Fitting an antibody to a DUF2283 protein

A lysine stands between a valine and a leucine on one strand of our target, a DUF2283 domain-containing protein from Actinomycetes. That stretch offers a binder charge, greasy surface and backbone side by side.

The target sequence: MRLRHDPQANAAYLEFRAIEPGEGSVKLPVDGGDGDVPALLRFAESGELLGVELLDAERQIPQALRDSMG

The starting antibody Fv: VH: EVQLVESGGGLVQPGGSLRLSCAASGYDFSGGLLNWVRQAPGKGLEWMGWIYPALGLIIYADSVKGRFTFSLDTSKSTAYLQMNSLRAEDTAVYYCARFYHDSPRVYWGQGTLVTVSS VL: DIQMTQSPSSLSASVGDRVTITCKASQNIRNYLAWYQQKPGKAPKALIYSASSLQSGVPYRFSGSGSGTDFTLTISSLQPEDFATYYCQQLLRYPYTFGQGTKVEIK

Structure prediction before any mutation:
Amino acid sequence: MRLRHDPQANAAYLEFRAIEPGEGSVKLPVDGGDGDVPALLRFAESGELLGVELLDAERQIPQALRDSMG
Amino acid sequence: EVQLVESGGGLVQPGGSLRLSCAASGYDFSGGLLNWVRQAPGKGLEWMGWIYPALGLIIYADSVKGRFTFSLDTSKSTAYLQMNSLRAEDTAVYYCARFYHDSPRVYWGQGTLVTVSS
Amino acid sequence: DIQMTQSPSSLSASVGDRVTITCKASQNIRNYLAWYQQKPGKAPKALIYSASSLQSGVPYRFSGSGSGTDFTLTISSLQPEDFATYYCQQLLRYPYTFGQGTKVEIK
């Protein structure tokens, strides 16, 4: 499990496994209300959870986790 | 060769019902993810929703919610669109399509025409 | 709903021309955008996914660019088979809306 963080975009991705070559993925939006999409769940076509895309990383990632990654 | 083939279109009166089929061939229909898209004559494309059985997910666009039902028979590699309470504005070519976000391969059927008219 | 607005609605061009079509989203859709080509009486054909990734089997003269709200489909050297209507579609949030289309006609 790997966390990738892009502070410039205020986005992060929690990866459970990498997508394989030629494999497609589906990204299902979390409904945040009022048209907001705070996160997306990424699945392989088979239904296996590949990762979680976070679109408000500063609020959503615990500070302790960011500090521990250095 | 991958193919999606819609059938079941035709002329129907307002208030009537019609069931469309989308037969898949040439690929493993496991997972079963499928979109329905329609196009009124001379108009643009309208996404109607999708079915994704691997996640127990069915999403309908508001324009069809409550009147239309998606279903899938994986043993026959066939998807169904049940349309009830049809209205004149439902007149369109109806497509089934397999597409999603990181979809390196996309498939569309040829479409089937539904005409809702007295 | 996220509105997708294409420009121009139609254009006339000659074989060999560079053609540029734009698509503007009413809100930030990051790179969740696809492009399609549709000829009269035919189903749409996918060209681009994730804003800039070329679909398998699509000629390299097609390219997509942009992120956020402003997107561009470019045909570097128009061929006779490219006269068609082009649509963008956003894939961030339900419903997955299409643009109204851009018709590319022979001059």

All structures and binding effects here are computed, and none is a laboratory measurement. Numbering is sequential along each chain. Antibody residues carry VH or VL, and unmarked residues are the target's. Each round makes swaps in the template, the best design so far.

What do VH D102S and VL Y32H do together? The variant is predicted to bind far more weakly. VH Asp102 had hydrogen bonds to Ser25 and a salt bridge to Arg42, while VL Tyr32 lay against Lys27 and Leu40 and bonded to Glu53. No reliable pose emerges, so we can only suspect that the lost charge and reach matter.

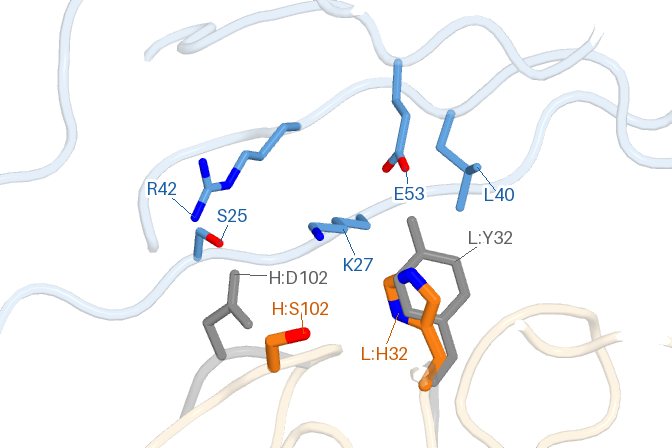
VH D102S and VL Y32H overlaid on the template pose near Ser25, Lys27, Arg42 and Glu53, with old side chains gray, new ones orange and target residues blue. Only one of the repeated predictions is pictured each time, with dashes for its possible hydrogen bonds; the text follows the consensus of the predictions, so the two can differ.

How about VH Y52E with VL Y32K and L92V? Predicted affinity is far lower, and the pose is again uncertain. VH Tyr52 covered Val26 and bonded to the backbone of Ala44 and Glu45, and VL Leu92 touched Val37 and Leu40. An acid near Glu45 and a base near Lys27 could each be repelled.

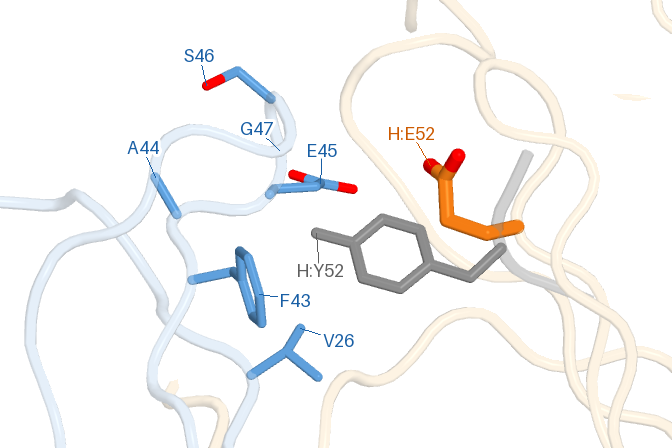
VH Y52E overlaid on the template pose near Val26, Ala44 and Glu45.

And the milder pair, VH Y52N and VL Y32H? This ranks far worse too, with no trustworthy pose. Neither swap adds a full charge, so losing the broad tyrosine rings may be enough.

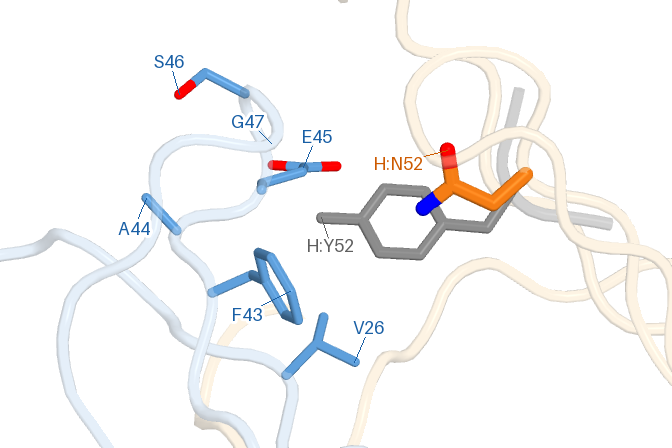
VH Y52N overlaid on the template pose near Val26, Ala44 and Glu45.

What follows from VH W50V and A54Y with VL R30I? They are expected to reduce affinity sharply. VH Trp50 covered Val26 and Leu28, VH Ala54 grazed the loop around Ser46, and VL Arg30 rested on Leu55. Valine probably cannot fill the tryptophan's space, but without a dependable pose that is a guess.

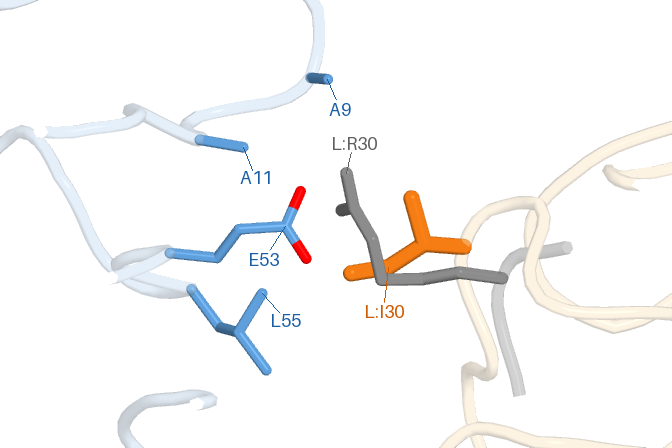
VL R30I near Ala9, Glu53 and Leu55.

What if the third VH loop takes Y100Q and H101S? The design is predicted to bind more tightly and becomes the template. VH Tyr100 had spread across Gly24, Ser25, Val26 and Glu45. In a shifted pose, VH Gln100 bonds to the backbone of Ser25 and touches Val26 and Lys27, while VH Ser101 replaces the histidine's contacts with a bond between its own backbone and that of Lys27. Slimmer polar residues may fit this strand better.

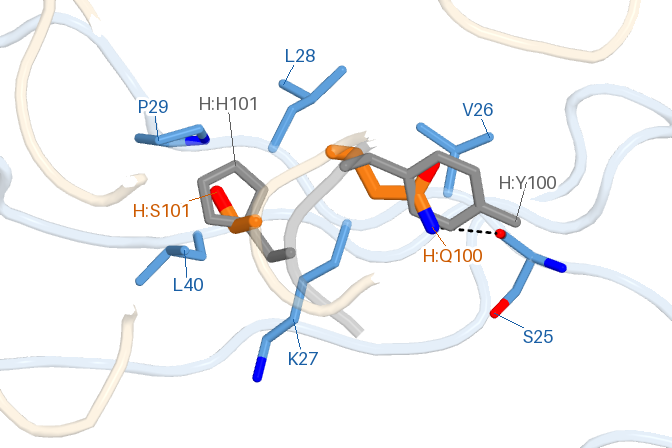
VH Y100Q and H101S near Ser25, Val26 and Lys27, with the old binder overlaid on the new pose.

How do VL R30H, R93K and Y94F fare? They rank worse. In the template, VL Arg30, Arg93 and Tyr94 bond to the backbone at Ala9, Gly35 and Pro29, respectively. The replacements stay in touch with the target but lose those bonds, and VH Asp102 loses Arg42.

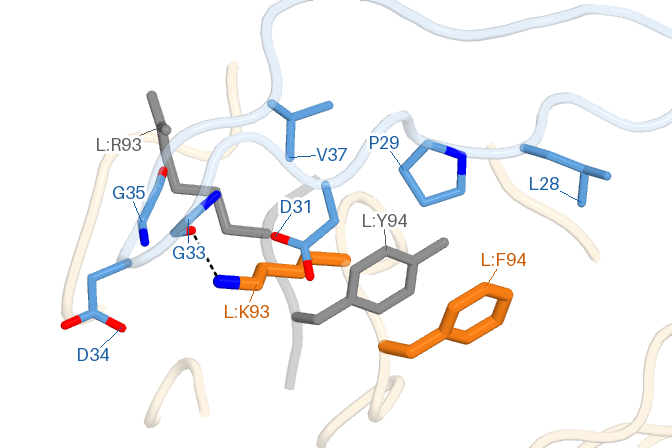
VL R93K and Y94F near Pro29, Asp31, Gly35 and Val37.

What about VH L55V with VL R30Y? Predicted affinity is lower. VH Val55 keeps the leucine's contact with Phe43 and adds Gly47, while VL Tyr30 keeps Leu55 but lacks the bond to Ala9. The salt bridge to Arg42 also goes, so the cost may lie away from the swaps.

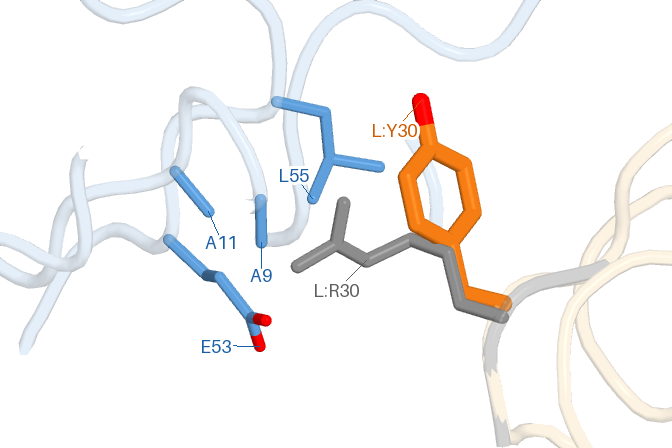
VL R30Y near Ala9 and Leu55.

Where do VH Q100T and VL L92M take us? To a design predicted to bind more weakly. The pose shifts, and the shorter VH Thr100 still bonds to Ser25 but no longer reaches Lys27. VL Met92 keeps Val37 and lets go of Leu40, suggesting that leucine's shape suits this patch better.

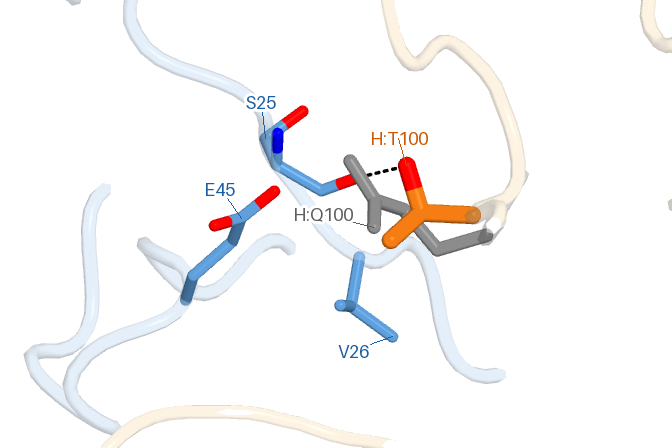
VH Q100T near Ser25 and Val26, with the old binder overlaid on the new pose.

What happens with VH S101G and VL L91I? The pair ranks far worse. VH Ser101's bond to Lys27 disappears, and VL Ile91 makes no lasting contact where leucine had brushed Pro29. Neighboring VL tyrosines also lose contacts with Pro29. Glycine may loosen its loop, and isoleucine may disturb the other.

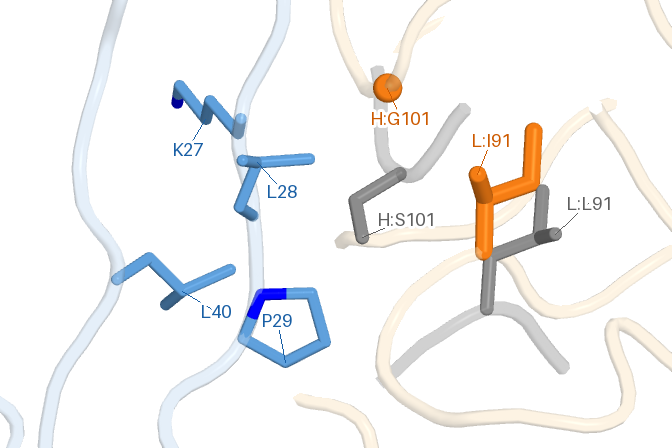
VH S101G and VL L91I near Lys27 and Pro29.

Suppose we combine VH Y52F with VL R30H and R93K? Predicted affinity is higher, and this becomes the template. VH Phe52 adds Phe43 and Glu45 to the tyrosine's contacts with Val26 and Leu28. VL His30 gives up Ala9, while VL Lys93 bonds to the backbone of Gly33 as well as Gly35. Both VL swaps ranked worse alongside VL Y94F, so the difference lies in gaining VH Phe52, keeping VL Tyr94, or both.

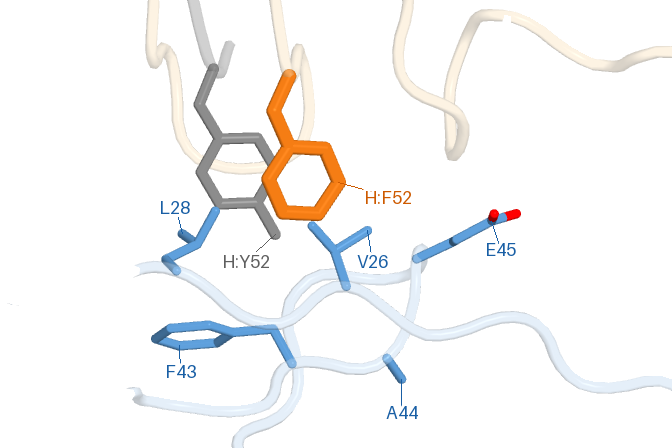
VH Y52F near Val26, Leu28, Phe43 and Glu45.

What comes of VH L55F and S101Y with VL Y32T? The variant is predicted to bind much more weakly. VH Phe55 extends from Phe43 to Leu28 and Gly47. VL Thr32 abandons Lys27, Leu40 and Glu53, and VH Tyr101 picks up those very partners. Apparently a tyrosine arriving from another loop is no substitute.

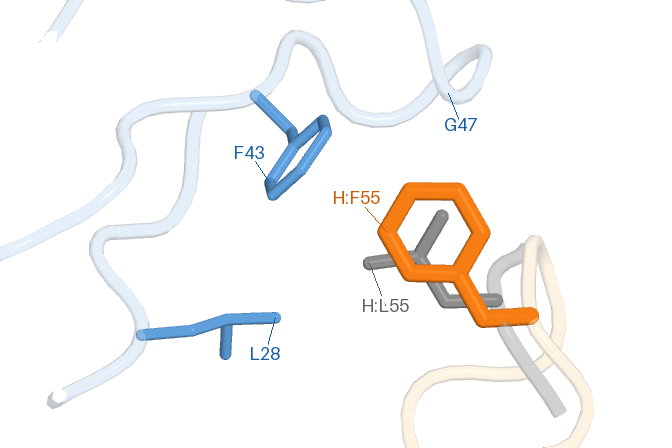
VH L55F near Leu28, Phe43 and Gly47.

And moving bulk along the third VL loop, with Y94S and Y96W? That is expected to reduce affinity. VL Ser94 keeps a backbone bond to Asp31 but loses the ring's packing against it and Pro29. VL Trp96 meets Pro29 more fully than its predecessor, yet seemingly cannot compensate, and several VH contacts fall away.

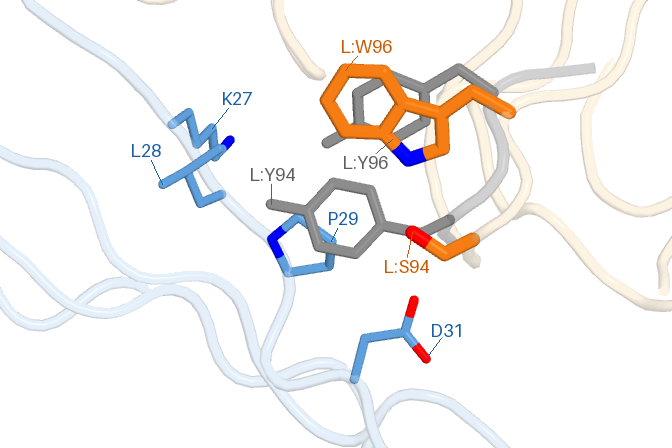
VL Y94S and Y96W near Pro29 and Asp31.

How does the template respond to VH A54T and S101Q with VL K93Y? The result ranks better and is carried forward. Where alanine and serine hardly reached the target, VH Thr54 and Gln101 bond to the backbone of Glu45 and Lys27, respectively. VL Tyr93 trades the lysine's hydrogen bonds for a broad contact along Gly35, Asp36 and Val37. Any of these could supply the gain.

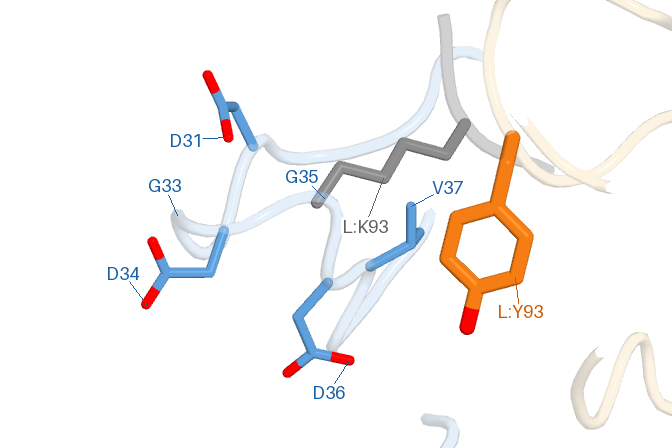
VL K93Y near Gly35, Asp36 and Val37.

What of VH G32Y with VL Y32K and L92I? Predicted affinity is much lower. The pose shifts, with VH Tyr32 touching Gly24 and VL Ile92 losing Leu55. VL Lys32 forms a salt bridge to Glu53, but sheds the ring's packing and puts positive charge beside Lys27, probably a poor exchange.

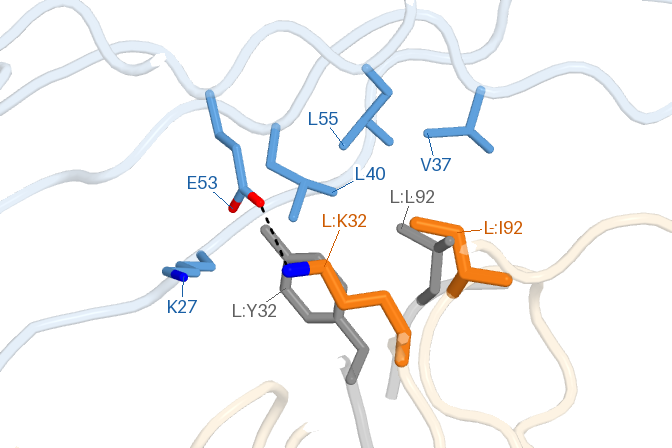
VL Y32K and L92I near Lys27, Leu40, Glu53 and Leu55.

What do VH L33I and L55F bring? They are expected to enhance affinity, and both join the template. VH Ile33 keeps the contact with Val26 and adds a bond from its backbone to Glu45. VH Phe55 again spans Leu28, Phe43 and Gly47, which hints that its partner swaps caused the earlier drop.

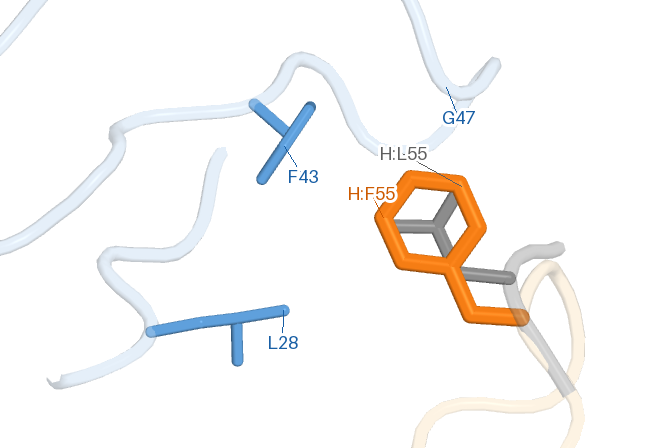
VH L55F near Leu28, Phe43 and Gly47.

How about VH F55Y and Q100Y with VL Y93L? This ranks worse. VH Tyr55 gains a bond to Gly47 but leaves Leu28, and VL Leu93 exchanges Asp36 for Pro29. VH Tyr100 merely touches Ser25, forfeiting the glutamine's bonds to Ser25 and Glu45, a plausible source of the loss.

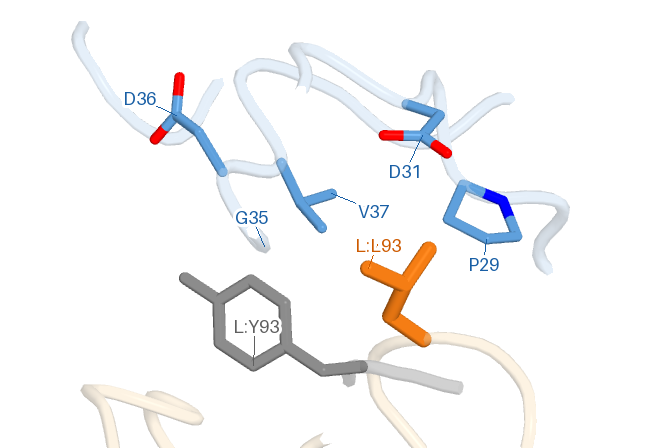
VL Y93L near Pro29, Gly35, Asp36 and Val37.

What happens under VH G31Y and F52I with VL H30L? The design is predicted to bind more weakly. VH Tyr31 finds Ser46 and VL Leu30 keeps Leu55, but VH Ile52 only skims Val26 and Leu28, which the ring had covered. Hydrophobicity without a ring seems insufficient there.

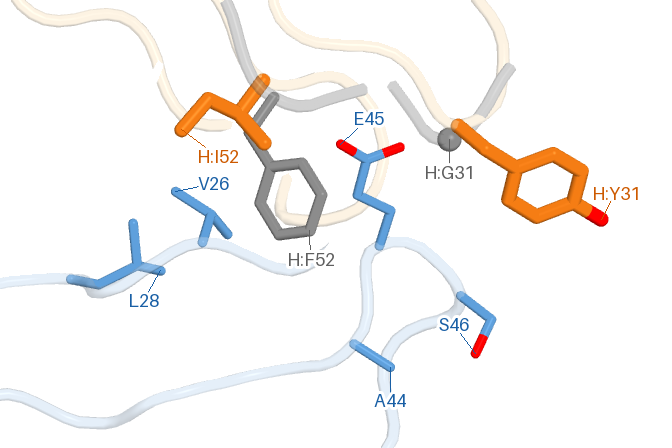
VH F52I and G31Y near Val26, Leu28 and Ser46.

And VH T54A, Q100L and Q101P? Together they rank far worse. Their predecessors' hydrogen bonds to Glu45, Ser25 and Lys27 all vanish. Nonpolar side chains cannot make such bonds, and proline also lacks a backbone NH.

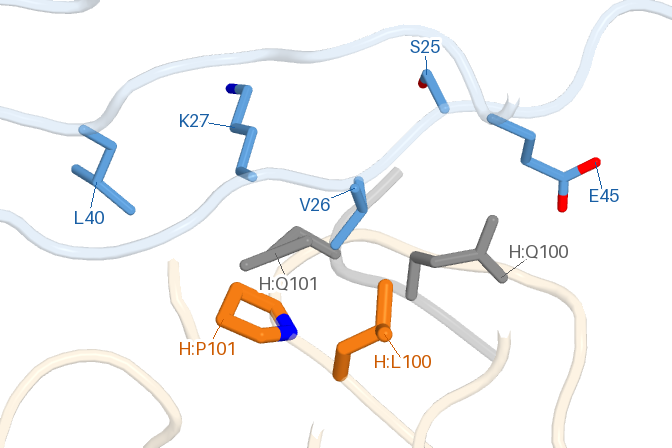
VH Q100L and Q101P near Ser25, Lys27 and Glu45.

The best design overall is therefore the template completed by VH L33I and L55F. It also carries VH Y52F, A54T, Y100Q and H101Q and VL R30H and R93Y. It ranks far better than the start, with a confidently predicted interface.

Its sequence: VH: EVQLVESGGGLVQPGGSLRLSCAASGYDFSGGILNWVRQAPGKGLEWMGWIFPTFGLIIYADSVKGRFTFSLDTSKSTAYLQMNSLRAEDTAVYYCARFQQDSPRVYWGQGTLVTVSS VL: DIQMTQSPSSLSASVGDRVTITCKASQNIHNYLAWYQQKPGKAPKALIYSASSLQSGVPYRFSGSGSGTDFTLTISSLQPEDFATYYCQQLLYYPYTFGQGTKVEIK

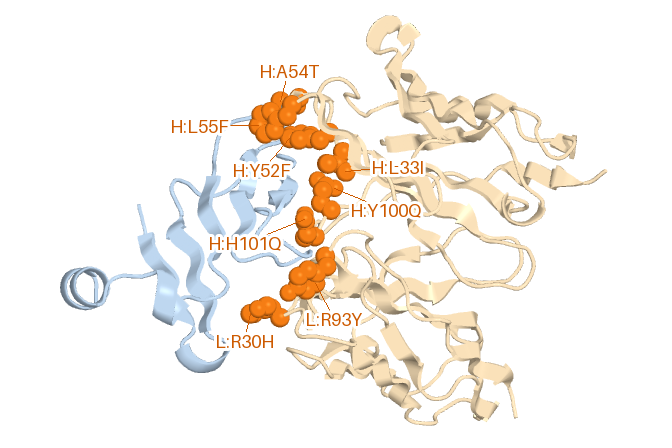
The final complex, target pale blue and binder pale orange, with side chains that differ from the start as orange spheres.

So what does this target want? Since swaps always came in groups, individual preferences are inferences. The predictions favor aromatic rings at VH 50, 52 and 55 over Val26, Leu28 and Phe43. They favor hydrogen bonds to the target's backbone from glutamines at VH 100 and 101 and threonine at VH 54, with VH Arg98 pairing with Glu45 and VH Asp102 with Lys27 and Arg42. In VL, they favor Tyr32 against Lys27, Leu40 and Glu53, Leu92 on Val37 and Leu40, and tyrosines at 93 and 94 along the Gly35 loop and Pro29.

They argue against replacing VL Tyr32, removing the ring at VH 52, putting glycine or proline at VH 101, and trading away packing for a salt bridge beside a like charge.